Engineer: The target is an acyl-CoA thioesterase from Paenibacillus: MLNEKKKPSDSFTLMTQLIFPSDTNHYDTMFGGRLMEYMDKAAAIAAMRHARTRSVTASMDSIDFLAPIMIGEVIEVKAFVSWTHRSSMEIYVTVTSENLNSGDKKQNVQAFFTFVALGEDGKPTPIAEIEPETKLEKKLFASAPERHEARRKRRQERKQADASEE

The starting minibinder is: SERRLRALRERAERLIAEARRAIAEGDPEERREAKRKLEDLMIDLGMLYLHASPELKAKMDELFDELFSGVMAQLNTLVELQREAEQ

Analyst: Every structure and outcome here is computed, and none is measured.

Engineer: Will F68Y+L75F+R83Y let the binder engage the target more strongly?

Analyst: No, far less strongly, by prediction, so the starting design remains the incumbent. All three edits lie in binder helix 3. F68 rests against target G32 and G33, whereas Y68 meets G32, L35 and F65 in a shifted pose. The new F75 and Y83 lose their predecessors' contacts with target F65 and A67, respectively. The added rings may fit poorly, but no single edit can be blamed.

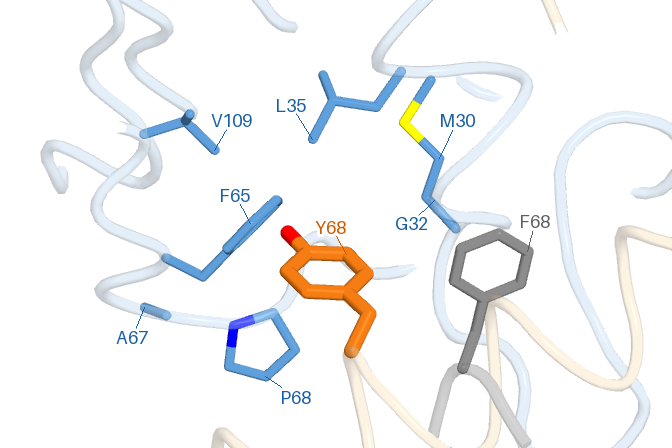
F68Y near target G32, L35 and F65, with the old binder laid onto the new pose, the old side chain gray, the new one orange and target residues blue. Each close-up shows one of several predicted models, with close polar atoms joined by dashes; the text counts only contacts that most of the models share.

Engineer: In which direction does E39Q shift affinity?

Analyst: Downward; predicted affinity drops. In binder helix 2, E39 lies against target I63 and F65 and hydrogen-bonds to the F65 backbone. Glutamine removes a like charge near target D64, yet only grazes I63 and D64. The binder moves, and its K35 also loses hold of F65. The glutamate's backbone bond seems worth more than any repulsion costs.

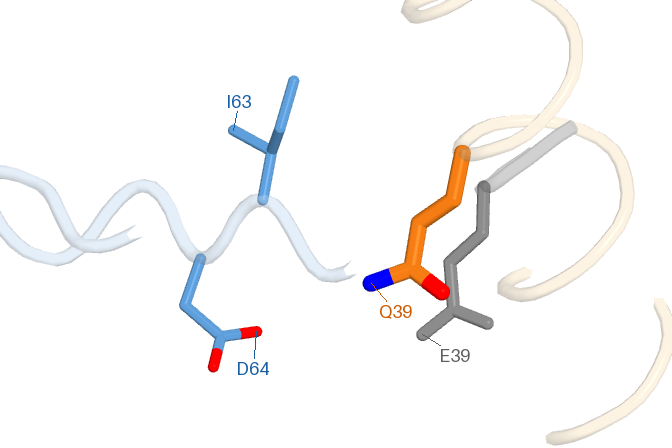
E39Q beside target I63 and D64, with the old binder laid onto the new pose.

Engineer: Does E39D+Y49L+V79I lose or gain affinity relative to the incumbent?

Analyst: It is predicted to lose a great deal. In the incumbent, binder E39 bonds to the target's F65 backbone, Y49 touches target E37, and V79 covers target F65, L66 and A67. This design cannot be placed reliably, so its contacts are unknown. Aspartate may be too short for the backbone bond, though the other edits could matter too.

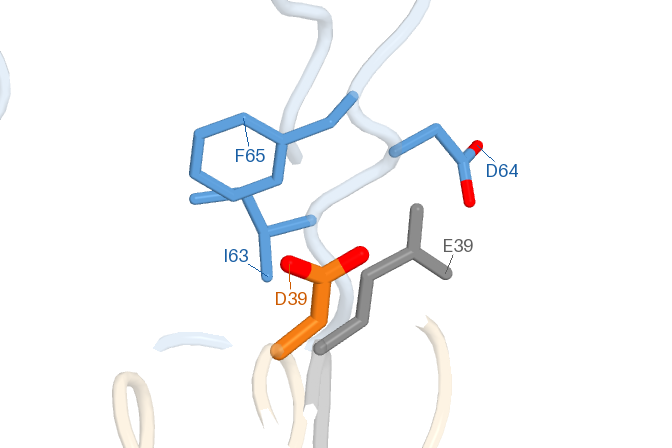
E39D near target I63, D64 and F65, with the variant laid onto the earlier pose.

Engineer: I only have budget for designs that improve binding. Does L75I qualify?

Analyst: It doesn't; predicted binding is about flat, and the edit is not kept. Either side chain reaches from helix 3 to target F65, although binder M72 loses contact with target G32. The phenyl ring appears to accept both of these equally sized hydrophobic partners.

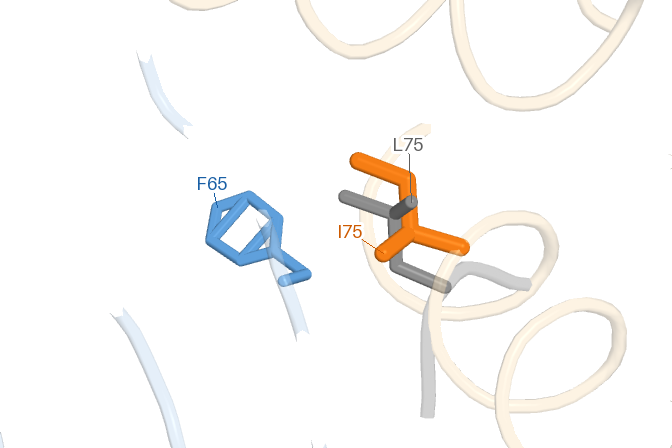
L75I beside target F65.

Engineer: What's N76E likely to do to binding?

Analyst: Diminish it sharply, the prediction says. N76, in helix 3, sits against target P68 and hydrogen-bonds to the I69 backbone. Glutamate keeps neither contact and only brushes target F65. The pose changes, and binder F68 leaves target G32. An amide can donate a hydrogen bond while a carboxylate cannot, and the added charge may also suit this loop poorly.

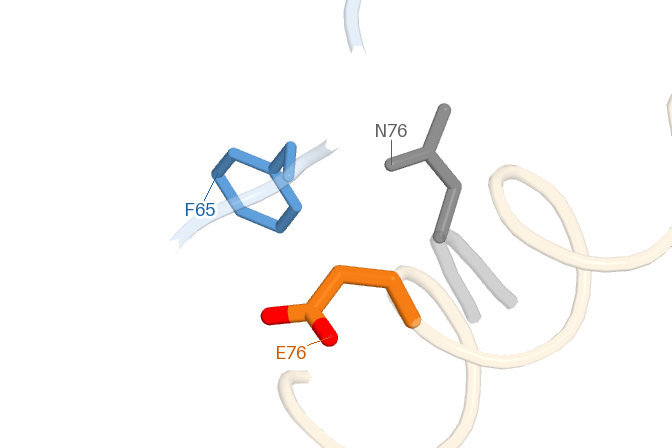
N76E near target F65, with the old binder laid onto the new pose.

Engineer: Will K35R+Y49R+E80D make the binder hold the target more strongly?

Analyst: No, the computed binding is much weaker. In helix 2, R35 keeps lysine's bond to the target's F65 backbone but no longer nestles against that residue, and R49 hardly reaches target E37, which tyrosine touched. In helix 3, D80 gains a firmer contact with target P68. Lost packing may explain the decline; an opposite charge near E37 does not rescue this combination.

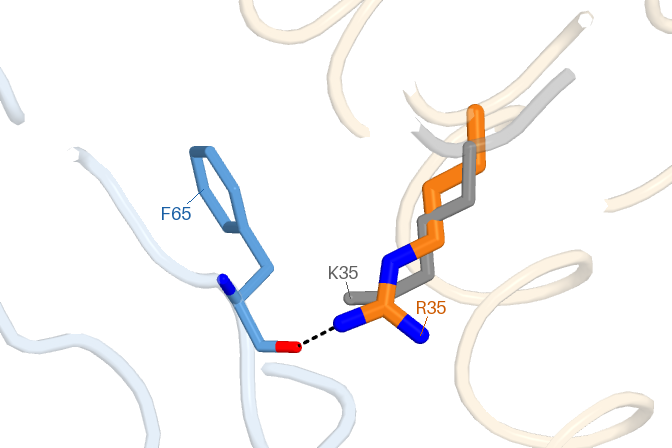
K35R beside target F65.

Engineer: Which way does K35E+E39W+S69E move affinity?

Analyst: Downward, with a large predicted drop and no dependable pose. Binder K35 and E39 both bond to the target's F65 backbone, while S69 has no steady partner. Reversing one charge and replacing the other with a bulky ring plausibly removes both bonds, but the edits' effects cannot be separated.

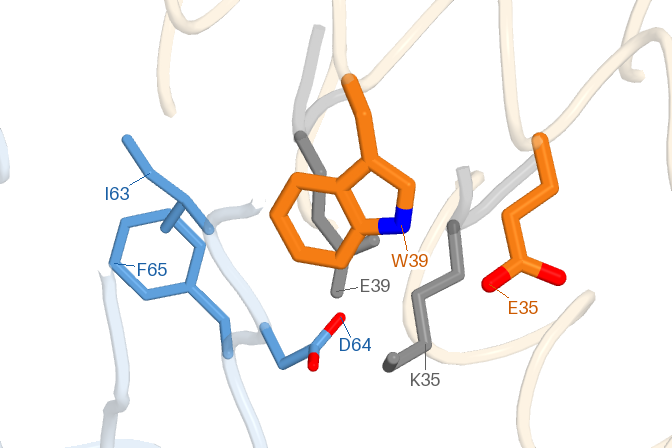
E39W and K35E with target I63, D64 and F65.

Engineer: Is R3K a gain or a loss in affinity?

Analyst: Neither, as modelled, so the incumbent stays. R3, in binder helix 1, only skims E165 and E166 at the target's tail, and lysine makes no lasting contact. Keeping the charge at such a peripheral position probably changes little.

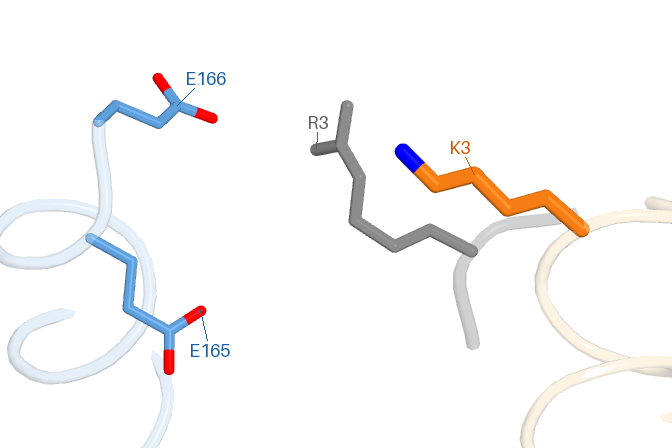
R3K with target E165 and E166.

Engineer: Does L50A+L75Y+V79I earn a place in my budget?

Analyst: It doesn't; expected binding goes far down. Binder L50 lies against target E37 and D40, while L75 and V79 meet target F65. No trustworthy pose emerges for the new design. Alanine could leave a gap at one patch and tyrosine could crowd the other, but both are inferences from the old contacts.

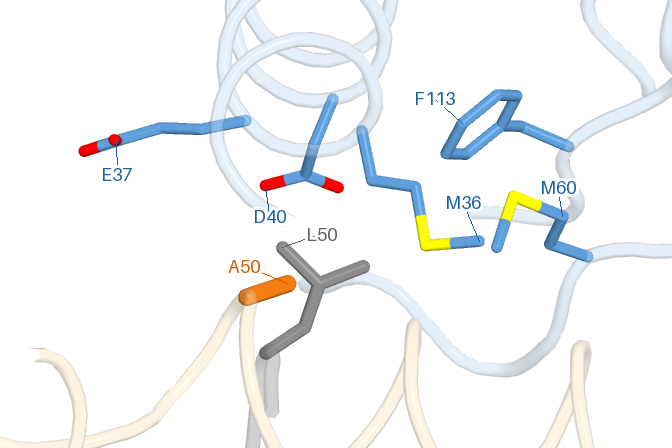
L50A among target M36, E37, D40, M60 and F113.

Engineer: What should I expect Y49H to do to binding?

Analyst: Enhance it, by prediction, and this design becomes the incumbent. Tyrosine at this helix 2 position simply leans on target E37. Histidine keeps that contact, adds a hydrogen bond to E37 and also reaches target G33. Its smaller ring probably places a donor better beside the acid. Elsewhere, binder E39 gains contact with target D64, and binder D44 loses its salt bridge to target R158.

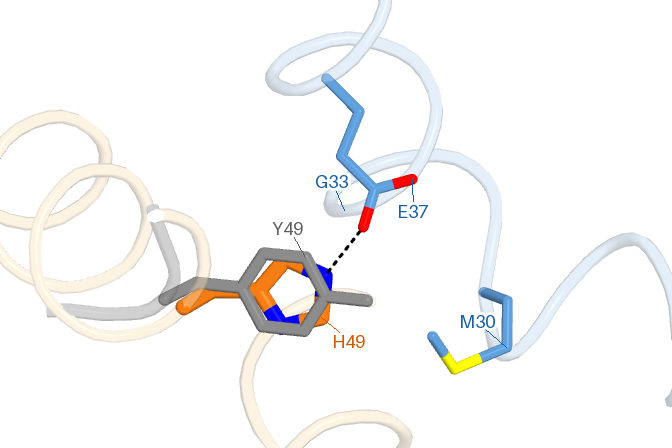
Y49H with target M30, G33 and E37.

Engineer: With H49 carried forward, will E39Q+M42W+I43F give stronger engagement?

Analyst: No, far weaker in the prediction, with no reliable placement. These residues form the middle of helix 2's binding face: M42 touches target G32, M36 and F65, and I43 lies along target M60, S62 and I63. Large rings may not fit there, but E39Q is already unfavorable alone in the starting design, so their share is unclear.

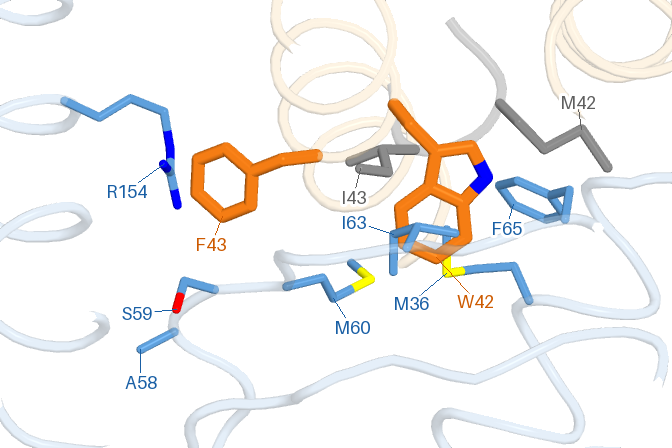
I43F and M42W with target residues including M36, M60, I63 and F65.

Engineer: Predict the direction in which M47I+M72Q+N76F shifts affinity.

Analyst: Downward; modelled affinity falls steeply. Binder M47 spans target T57, S59 and M60, but I47 scarcely reaches M60. Binder M72 contacts target G32 and F65, whereas polar Q72 only grazes M30. F76 extends its position's contact from target P68 to F65 and A67, yet the binder shifts and its K35 releases F65. Losing two flexible hydrophobic side chains may outweigh the new ring's contacts.

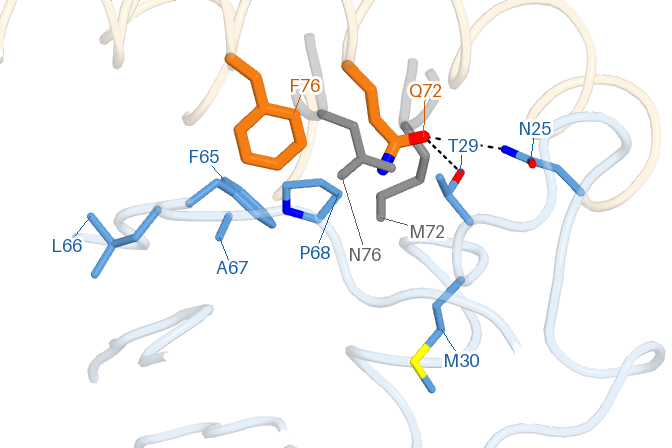
M72Q and N76F with target residues including M30, F65, A67 and P68.

Engineer: Does E66R lose or gain affinity against the incumbent?

Analyst: It loses heavily in the prediction, and its pose becomes uncertain. Binder E66, in helix 3, has no steady contact with the target, so the contacts do not explain this. Reversing the charge might disturb the binder's own helices, but that is conjecture.

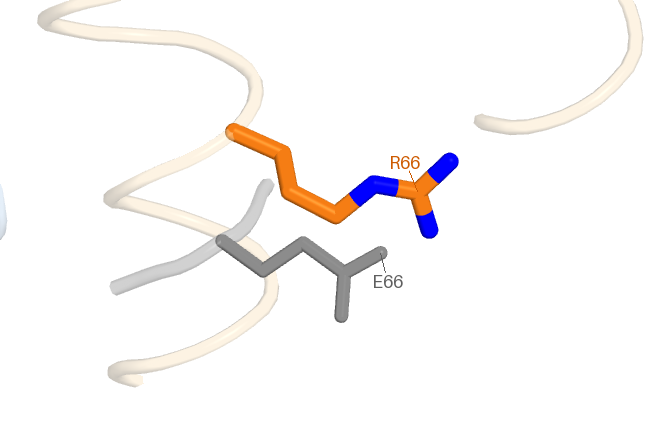
E66R with the variant laid onto the earlier pose and no target residue close enough to draw.

Engineer: Does E39Q alone qualify as an improvement now that H49 is present?

Analyst: It doesn't; computed binding goes down sharply. Binder E39 touches target I63, D64 and F65 and bonds to the F65 backbone. Q39 bonds to the I63 backbone instead, the pose moves, and binder K35 again loses F65. The salt bridge from binder D44 to target R158 returns without saving the design. In both backgrounds, glutamate appears to keep helix 2 aligned with the target strand.

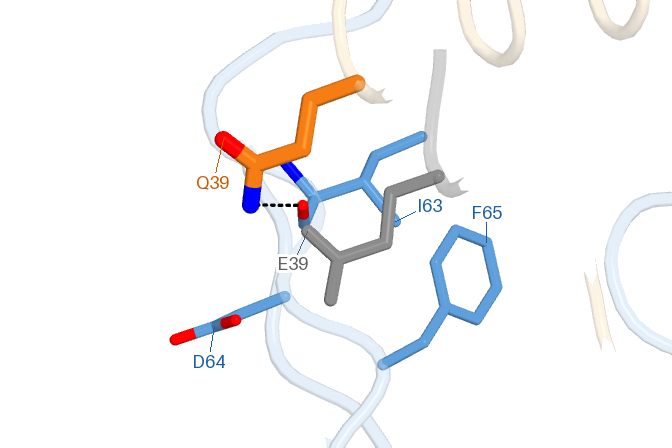
E39Q with target I63, D64 and F65.

Engineer: What's L50I+K57E+F68L likely to do?

Analyst: Diminish binding, according to the prediction. Binder I50 keeps leucine's contact with target D40 but loses E37, and L68 keeps phenylalanine's contact with target G32 but loses G33. In helix 3, K57 only brushes target E37, and E57 has no stable partner. Thinner coverage of this target helix is a plausible cause, though the charge reversal may contribute.

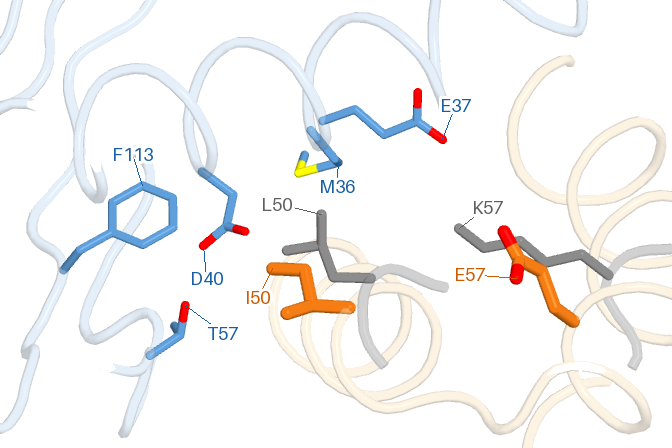
L50I and K57E with target M36, E37, D40, T57 and F113.

Engineer: Will H51R+D61E+L75I let the binder engage more strongly?

Analyst: Yes, more strongly by prediction, and all three edits join the incumbent. In helix 2, H51 hardly reaches target T57, whereas the longer arginine hydrogen-bonds to the target's A58 backbone. Binder position 61 has no steady contact before or after, and I75 still meets target F65. Binder F68 also gains target M36. Since L75I alone is about neutral in the starting design, R51 is the likeliest contributor, but no design isolates it.

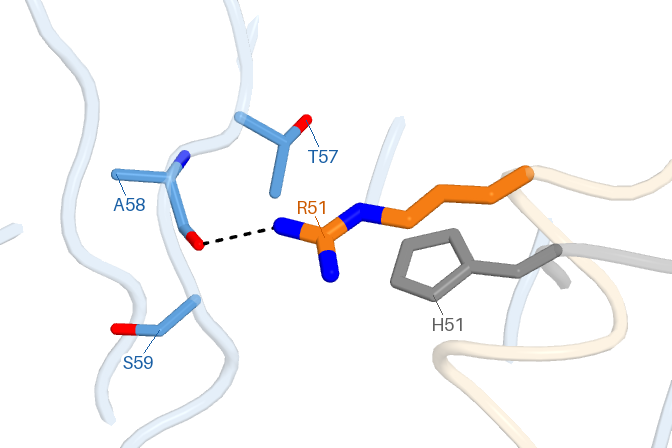
H51R with target T57, A58 and S59.

Engineer: From that incumbent, which way does R36A+L50N+I75M shift affinity?

Analyst: Downward, and far, in the prediction, so the edits are dropped. Binder R36 has no steady partner, L50 rests on target E37 and D40, and I75 touches target F65. With no credible new pose, the cause is uncertain. Every design replacing L50 fares worse, which suggests leucine matters, but each carries other edits too.

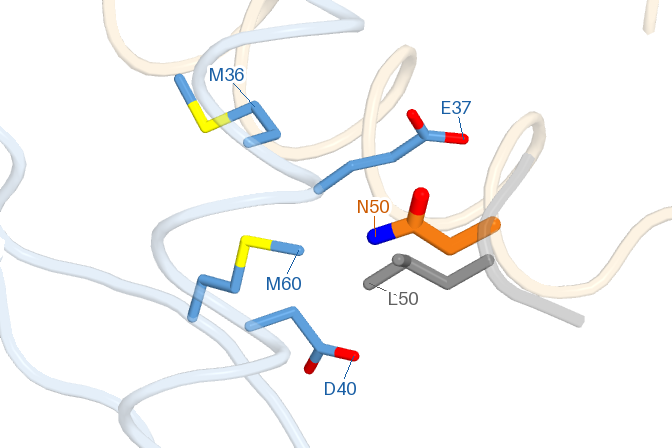
L50N with target M36, E37, D40 and M60.

Engineer: Which design is best overall?

Analyst: The one carrying Y49H+H51R+D61E+L75I. It is predicted to bind far better than the start, with a confidently modelled interface. Its sequence is: SERRLRALRERAERLIAEARRAIAEGDPEERREAKRKLEDLMIDLGMLHLRASPELKAKMEELFDELFSGVMAQINTLVELQREAEQ

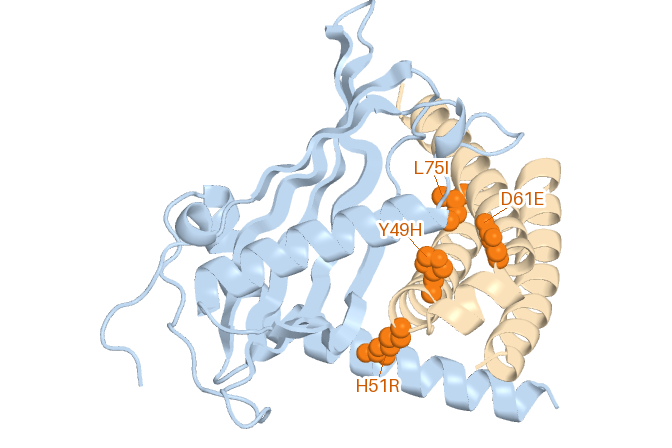
The whole final complex, with the target pale blue, the binder pale orange and side chains that differ from the start as orange spheres.

Engineer: What does this target want from a binder?

Analyst: The predictions favor long polar side chains on helix 2 that reach the target strand's backbone: K35 and E39 at F65, and probably R51 at A58. Between them, hydrophobic binder I43 and M47 cover the strand from T57 to I63.

Target F65 is the hub, surrounded by binder M42, M72, V79 and either leucine or isoleucine at 75, with R83 alongside on target A67. Against the target helix from G32 to D40, the favored binder residues are H49, L50 and F68. Histidine is the only edit that improves predicted binding alone, although its hydrogen bond to E37 is absent from the final model.

The predictions argue against glutamine at binder position 39, glutamate at 76 and arginine at 66, even though 66 makes no steady target contact. Less certainly, since those edits come in groups, they disfavor bulky rings at 39, 42, 43 and 75, and replacing L50 or F68.